A binder for this site on a CopG-family ribbon-helix-helix protein from Roseobacteraceae has to deal with two kinds of chemistry at once. The surface is mostly helical, with alanines, valines, a tryptophan and a tyrosine that offer nonpolar packing. Among them sit charged side chains, which are costly to cover unless they get a polar partner in return.

Target sequence: MKIPSSVKQASAAGGSRPIMRSVNILMTPQIVAALESGDPDSRSSAVRDAAEVVIRAYAKGHEWVVSVIKDRVEQTSPRRRREDEEAGMKWEKAIVWIPETMLREIERLGKPNELRVSEFLRGVVVYATESAKN

The starting design is an 81-residue minibinder: SIAEIEAFIREAQTDKPDSRPEFKAALAALQAQVDKHRGGGKKFNKYQRQFDLTRLLAKDMVKHYNRLLPMLRRLLREAKA

Predicted structure:
Amino acid sequence: MKIPSSVKQASAAGGSRPIMRSVNILMTPQIVAALESGDPDSRSSAVRDAAEVVIRAYAKGHEWVVSVIKDRVEQTSPRRRREDEEAGMKWEKAIVWIPETMLREIERLGKPNELRVSEFLRGVVVYATESAKN
Amino acid sequence: SIAEIEAFIREAQTDKPDSRPEFKAALAALQAQVDKHRGGGKKFNKYQRQFDLTRLLAKDMVKHYNRLLPMLRRLLREAKA
């Protein structure tokens, strides 16, 4: 017996609450301040909103966006973070909440591009805080 | 192919970030959402952030294409030789 498509759509709509996963992202106080804009509840949504833009661009064939993100990951490598800390700039873990579906999209993007989820998100937030300054 | 390379070079030379179909439509849609929620709040903040980032990404696309142009022109010369 085949289940009608309209019934399947109704069932999916009824179970709409997303499963959220926590990710630790290394950030400076300046990055956190830019993402929160005076509202600490906005950190995760700011990260998700920025990640969505990059993920959609990649999915539409703009694969060069990965090199933009990788440049920011390299600018914030462990070696460069140690240099920042010696100069008094602290990189600390900040928790953000990401829908499980978005997490899977980031993993799918990251595997062929040698990017871990935390690296992708760090690159995204560094890049996104550049857009706010402009 | 030669035709594909020529079309890409022509687009890269004349295509501004805001006029590419993917970014033009995306920026227009985001601007409409920003305008719809101009009273502020979380949706305004979301669409404003996405607009700003999309515009920055479009500008970096132009930089990306300008870096590729010399290589594409060389490939075109070799293909026609």
């Amino acid at each position: 017996m085949k289940i009608p498509s309209s019934v399947k759509q109704a069932s999916a709509a009824g179970g709409s609450r997303p499963i959220m996963r926590s990710v630790n992202i290394l950030m400076t106080p300046q990055i956190v301040a830019a993402l929160e804009s005076g509202d600490p509840d906005s950190r995760s949504s700011a990260v998700r909103d920025a990640a969505e833009v990059v993920i959609r661009a990649y999915a539409k064939g703009h694969e060069w966006v990965v090199s933009v993100i990788k440049d920011r990951v390299e600018q914030t490598s462990p070696r460069r973070r140690r240099e920042d800390e010696e100069a008094g700039m602290k990189w600390e873990k900040a928790i953000v909440w990401i829908p499980e579906t978005m997490l899977r999209e980031i993993e799918r993007l990251g595997k062929p591009n040698e990017l871990r989820v935390s690296e992708f998100l760090r690159g995204v937030v560094v890049y996104a805080t550049e857009s706010a300054k402009n | 192919s030669i035709a594909e390379i020529e079309a890409f070079i022509r687009e890269a030379q004349t295509d501004k970030p805001d006029s590419r179909p993917e970014f033009k439509a995306a920026l227009a849609a985001l601007q409409a959402q920003v305008d719809k929620h101009r009273g502020g709040g979380k949706k305004f903040n979301k669409y404003q952030r996405q607009f700003d980032l999309t515009r920055l990404l479009a500008k970096d696309m132009v930089k990306h294409y300008n870096r590729l142009l010399p290589m594409l022109r060389r490939l075109l010369r070799e293909a026609k030789a």

All structures and outcomes here are model predictions, not experimental results. Each mutant is built on the working design, the best one so far, and compared with it.

## Mutant 1: E22M, D52E, D60K

With E22M, D52E and D60K together, predicted affinity is much lower. Beforehand, binder E22 rests on target H62, D52 grazes target S131, and D60 hydrogen-bonds to target Y127. The mutant cannot be placed reliably on the target. Reversing the charge at 60 is a plausible cause, but the three changes cannot be separated.

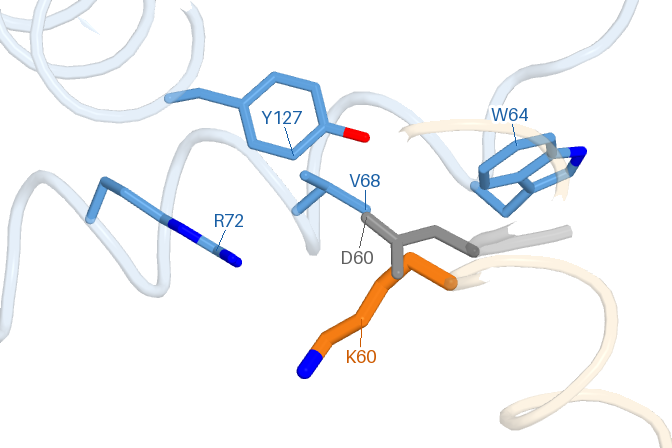
D60K laid onto the earlier design's pose, with the old side chain gray, the new one orange, and target W64, V68, R72 and Y127 blue. Each close-up shows one of several predicted models, with close polar atoms joined by dashes; the text follows the consensus of the predictions, so the two can differ.

## Mutant 2: K46R

K46R is disfavored by the calculation. The binder's lysine in helix 2 packs against target D49, and arginine keeps that contact while adding a salt bridge. The contacts do not explain the loss: an extra ion pair need not improve a design.

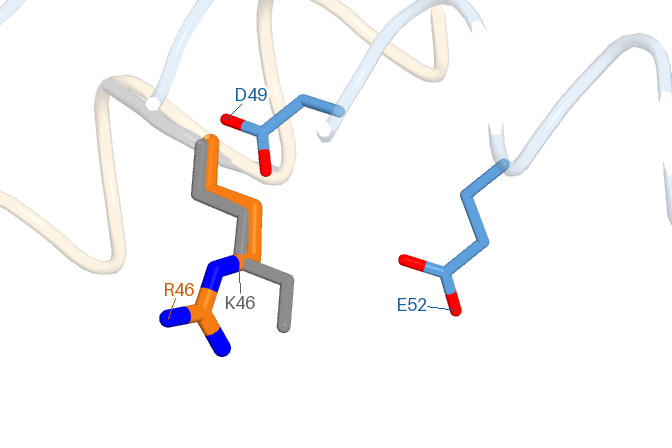
K46R with target D49 and E52.

## Mutant 3: E22D, D52G, H64Y

Combining E22D, D52G and H64Y leaves predicted affinity about level. The shorter acid at 22 stays against target H62 and gains a hydrogen bond to it. Glycine at 52 still grazes target S131, and tyrosine replaces histidine as a ring lying against target W64. Largely preserved contacts may explain the tie, and the changes are not kept.

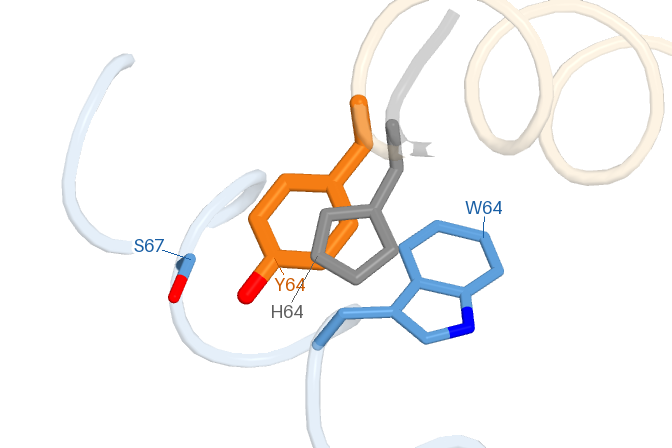
H64Y with target W64 and S67.

## Mutant 4: Q33E, M71R, L75E

The mutant carrying Q33E, M71R and L75E is expected to be a stronger binder. None of these positions, the first in helix 1 and the others in helix 2, touches the target steadily before or after. Elsewhere, binder D52 and L53 gain packing on target S131. The new charges may suit the binder's own fold, though no single change can take the credit. All three enter the working design.

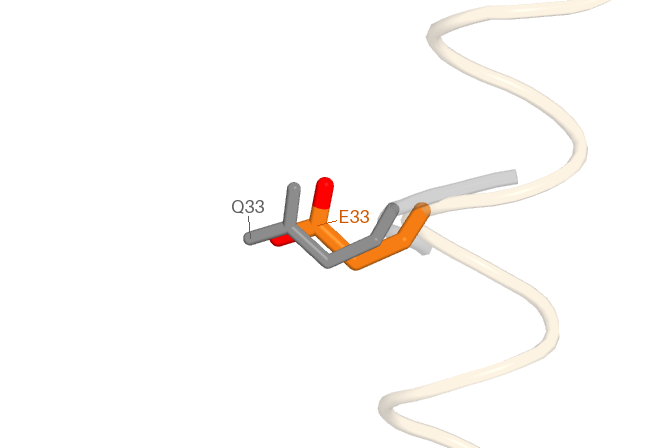
Q33E, with no target residue close enough to draw.

## Mutant 5: F44H

F44H makes no appreciable difference to the score. Neither ring at this helix 2 position has a lasting target contact, so the added polarity probably matters little to the interface. Phenylalanine stays.

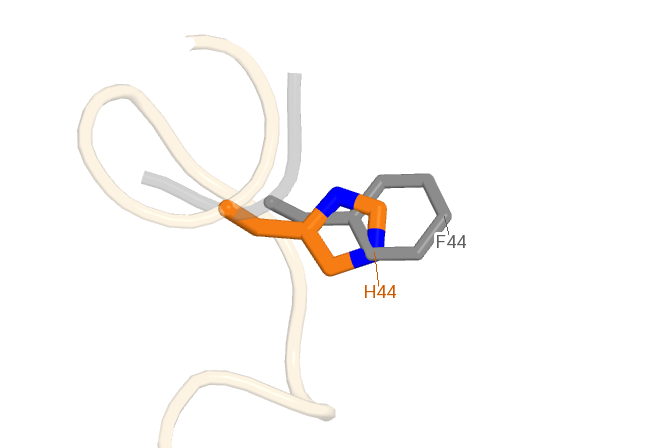
F44H, with no target residue within drawing range.

## Mutant 6: T54R

T54R is predicted to weaken binding sharply. The binder's threonine only brushes target V53, yet with arginine there is no dependable model of the complex. A bulky positive group may be hard to accommodate beside this nonpolar spot.

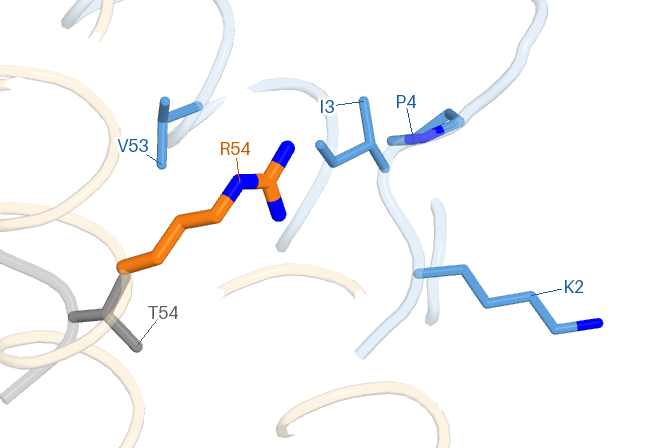
T54R with target K2, I3, P4 and V53.

## Mutant 7: R49A, D52G, R55E

R49A, D52G and R55E give a mutant that is far inferior by the score. In the working design, binder R49 packs on target A46 and forms a salt bridge with target D49. Binder D52 leans on target S131, and R55 skims target N134. The mutant has no well-defined pose. Since D52G was tolerated in mutant 3, suspicion falls on the lost arginines, though neither is isolated.

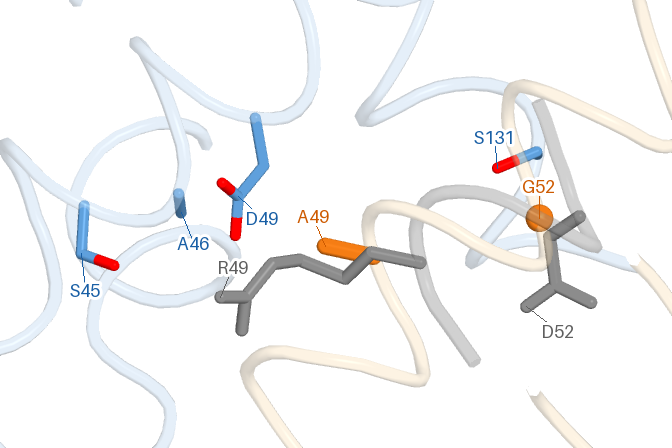
R49A and D52G with target S45, A46, D49 and S131.

## Mutant 8: Q50A

Predicted affinity falls steeply with Q50A. The binder's glutamine hydrogen-bonds to target E52 and the backbone of target D49, while packing on target D49 and V53. Alanine keeps only a faint touch on V53, and binder L53 loses its packing on target S131. This version of the binder seems to rely on the amide's reach.

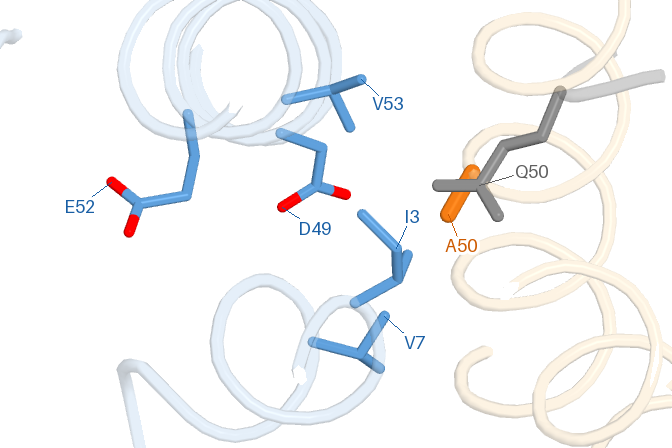
Q50A with target D49, E52 and V53.

## Mutant 9: R49K

The calculation disfavors R49K. Lysine keeps the charge but gives up arginine's packing on target A46 and salt bridge with target D49. It hydrogen-bonds instead to target S37 and the backbone of target L35, apparently a poorer trade in this design.

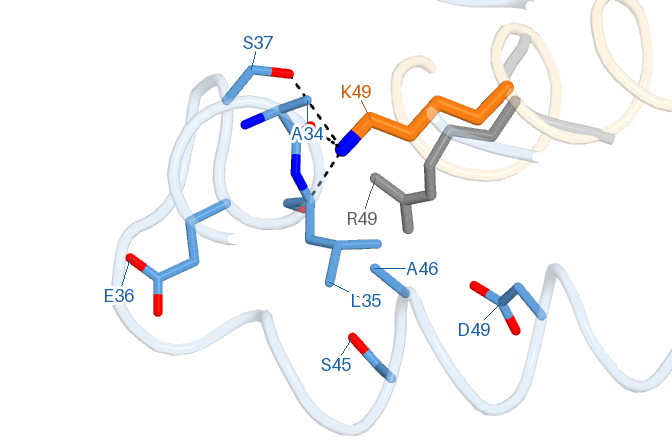
R49K with target L35, S37, A46 and D49.

## Mutant 10: D60A

D60A is expected to be a much weaker binder. Alanine cannot supply the aspartate's hydrogen bond to target Y127, and the complex no longer takes a reliable pose. This single change suggests that losing the carboxylate could also have been enough to account for mutant 1.

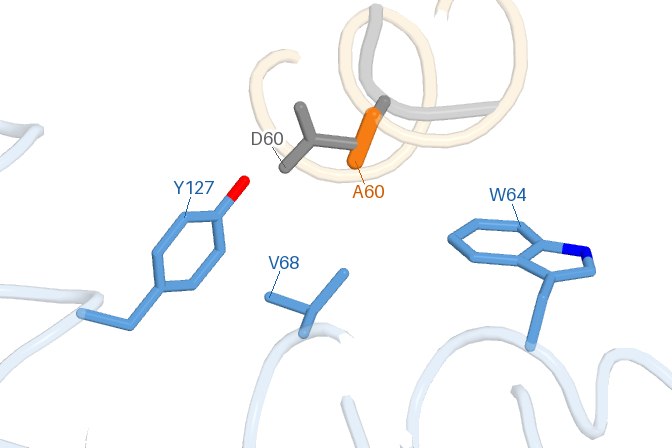
D60A with target W64, V68 and Y127.

## Mutant 11: L57A

L57A is strongly disfavored by the calculation. The binder's leucine sits against target W64, V65 and Y127, whereas alanine has only a backbone hydrogen bond to Y127. Binder L53 also slips off target S131. The lost hydrophobic packing probably matters in this working design.

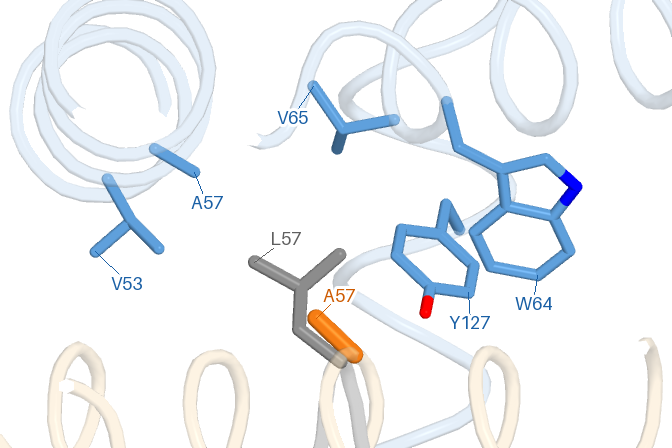
L57A with target W64, V65 and Y127.

## Mutant 12: P21A

With P21A, predicted affinity is much higher. Neither residue at this helix 1 position contacts the target steadily, but its neighbors gain. Binder E22 forms a salt bridge with target K60 and a hydrogen bond to target H62, and binder F23 packs on target W64. Meanwhile, binder D52 and L53 lose packing on target S131, as does L57 on target V65.

Proline restricts the backbone and lacks an amide hydrogen, so replacing it may let this stretch settle better against the target. P21A joins the working design.

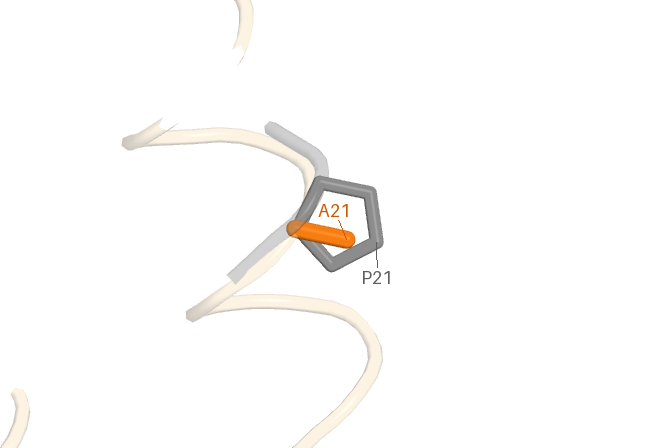
P21A, with no target residue near enough to show.

## Mutant 13: F23I, Q50N, M61L

Together, F23I, Q50N and M61L are predicted to weaken binding greatly. Binder F23 had covered target H62 and W64, M61 had packed on W64, and Q50 had hydrogen-bonded to target E52 and the D49 backbone. No trustworthy pose remains. Branched side chains may fit the tryptophan less well than a flat ring and a flexible methionine, but the shorter amide could also contribute.

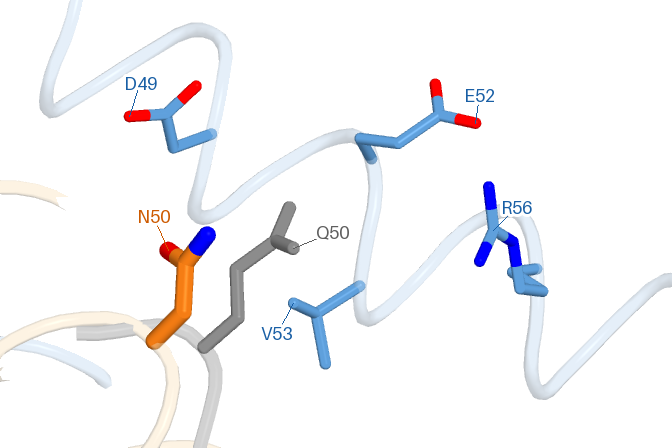
Q50N with target D49, E52, V53 and R56.

## Mutant 14: L57A

Made in the design that now carries A21, L57A leaves predicted affinity essentially unchanged. Packing on target W64 and Y127 disappears again, while the backbone hydrogen bond to Y127 survives. Binder L56 loses its own backbone bond to Y127, and D52 and L53 regain packing on target S131. The improved helix 1 contacts may make this leucine less critical than in mutant 11. L57 is retained.

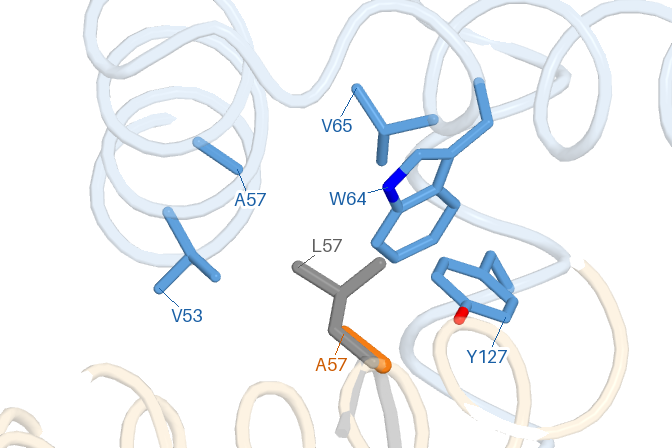
L57A with target V53, W64, V65 and Y127.

## Mutant 15: K16Q, S19A, A58S

The calculation is indifferent to K16Q, S19A and A58S. Binder positions 16 and 58 have no stable target contact with either residue, and 19 only grazes target H62. Binder L57 recovers its packing on target V65, to no evident benefit. The working design stands.

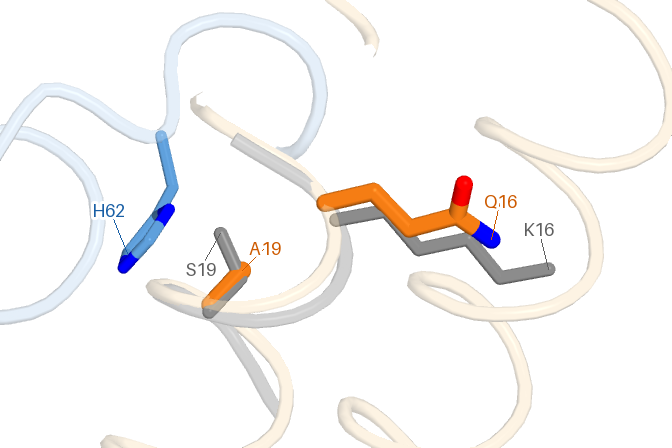
S19A and K16Q with target H62.

## Mutant 16: S19A, R49K, Q50A

S19A, R49K and Q50A yield a mutant expected to bind about as well as the working design. Position 19 still skims target H62. Lysine again leaves target A46 and D49, hydrogen-bonding to target S37 and the backbones of A34 and L35. Alanine at 50 has no steady contact, while binder D52 gains packing on target S131. R49K and Q50A were each costly before P21A, which may now cushion their loss. Nothing is carried forward.

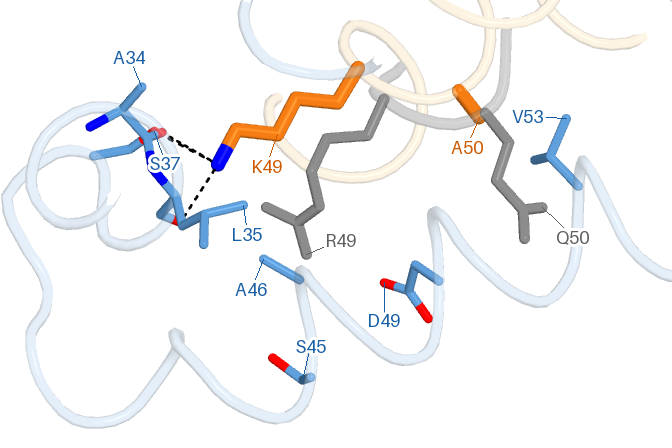
R49K and Q50A with target A34, L35, S37, D49 and V53.

## Mutant 17: Q50A

On its own, Q50A now scores about even. As in mutant 8, the hydrogen bonds to target E52 and the D49 backbone go, leaving a light touch on target V53. The relevant difference between the two backgrounds is P21A, which suggests that a bond's value depends on how well the rest of the interface holds. Q50 stays.

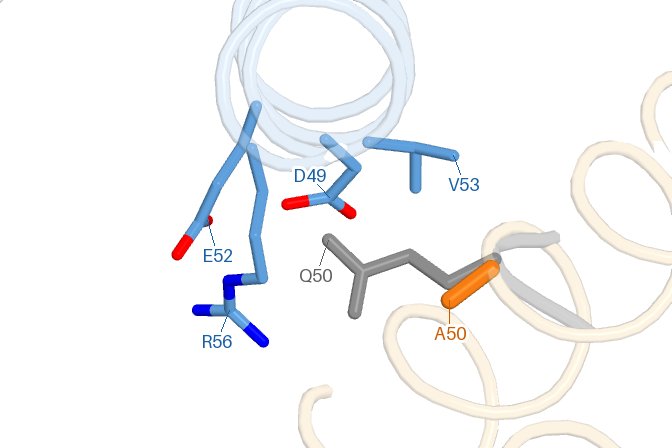
Q50A with target D49, E52, V53 and R56.

## Mutant 18: D52Q, L53Y, T54M

D52Q, L53Y and T54M are predicted neither to strengthen nor to weaken binding. Glutamine at 52 drops a marginal contact with target S131. Tyrosine at 53 keeps leucine's packing on target A50, V53 and A128 but exchanges target Y127 for D49, and binder L57 gains target V53. Methionine brushes target V53 as threonine did, hinting that arginine's charge or shape, more than its length, was the trouble in mutant 6. The changes are not adopted.

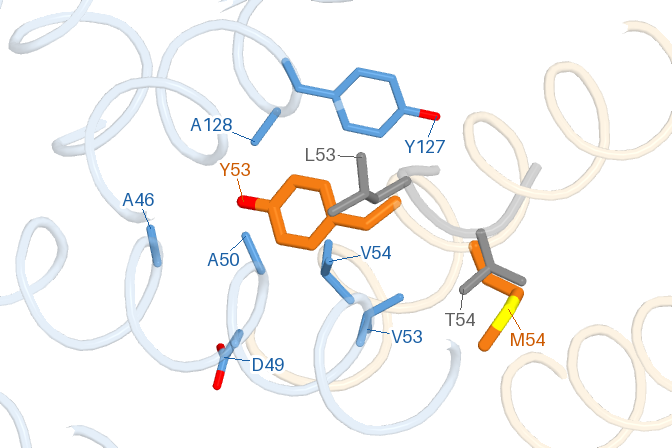
L53Y and T54M with target D49, A50, V53, Y127 and A128.

## What this target wants

The best design is mutant 12, which carries P21A, Q33E, M71R and L75E. Its predicted affinity is far higher than the starting design's, and its interface is modelled with confidence.

Final sequence: SIAEIEAFIREAQTDKPDSRAEFKAALAALQAEVDKHRGGGKKFNKYQRQFDLTRLLAKDMVKHYNRLLPRLRRELREAKA

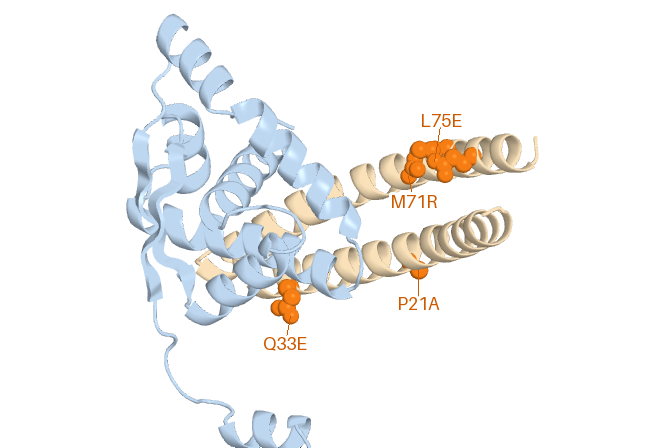
The final complex, with the target pale blue, the binder pale orange, and side chains that differ from the start as orange spheres.

The predictions favor nonpolar cover along the target's helices. Binder L53, L56 and L57 gather around target Y127, with L53 also reaching target A50, V53 and A128. Binder F23, L57, M61 and H64 surround target W64. Tyrosine is tolerated at binder 53 and 64, each tested alongside other changes.

Among polar contacts, the calculations favor aspartate at binder 60 for target Y127, and an acid at binder 22 sits well by target K60 and H62. Near target D49 and E52, they support K46, R49 and Q50. The last two, like L57, matter less once A21 is present, although those losses were never all combined.

The predictions argue against proline at binder 21, arginine at 46 or 54, removing the acid at 60, and changing 23, 50 and 61 together as in mutant 13. They also favor looking beyond the contact surface, since every retained change lies at a position with no steady target contact.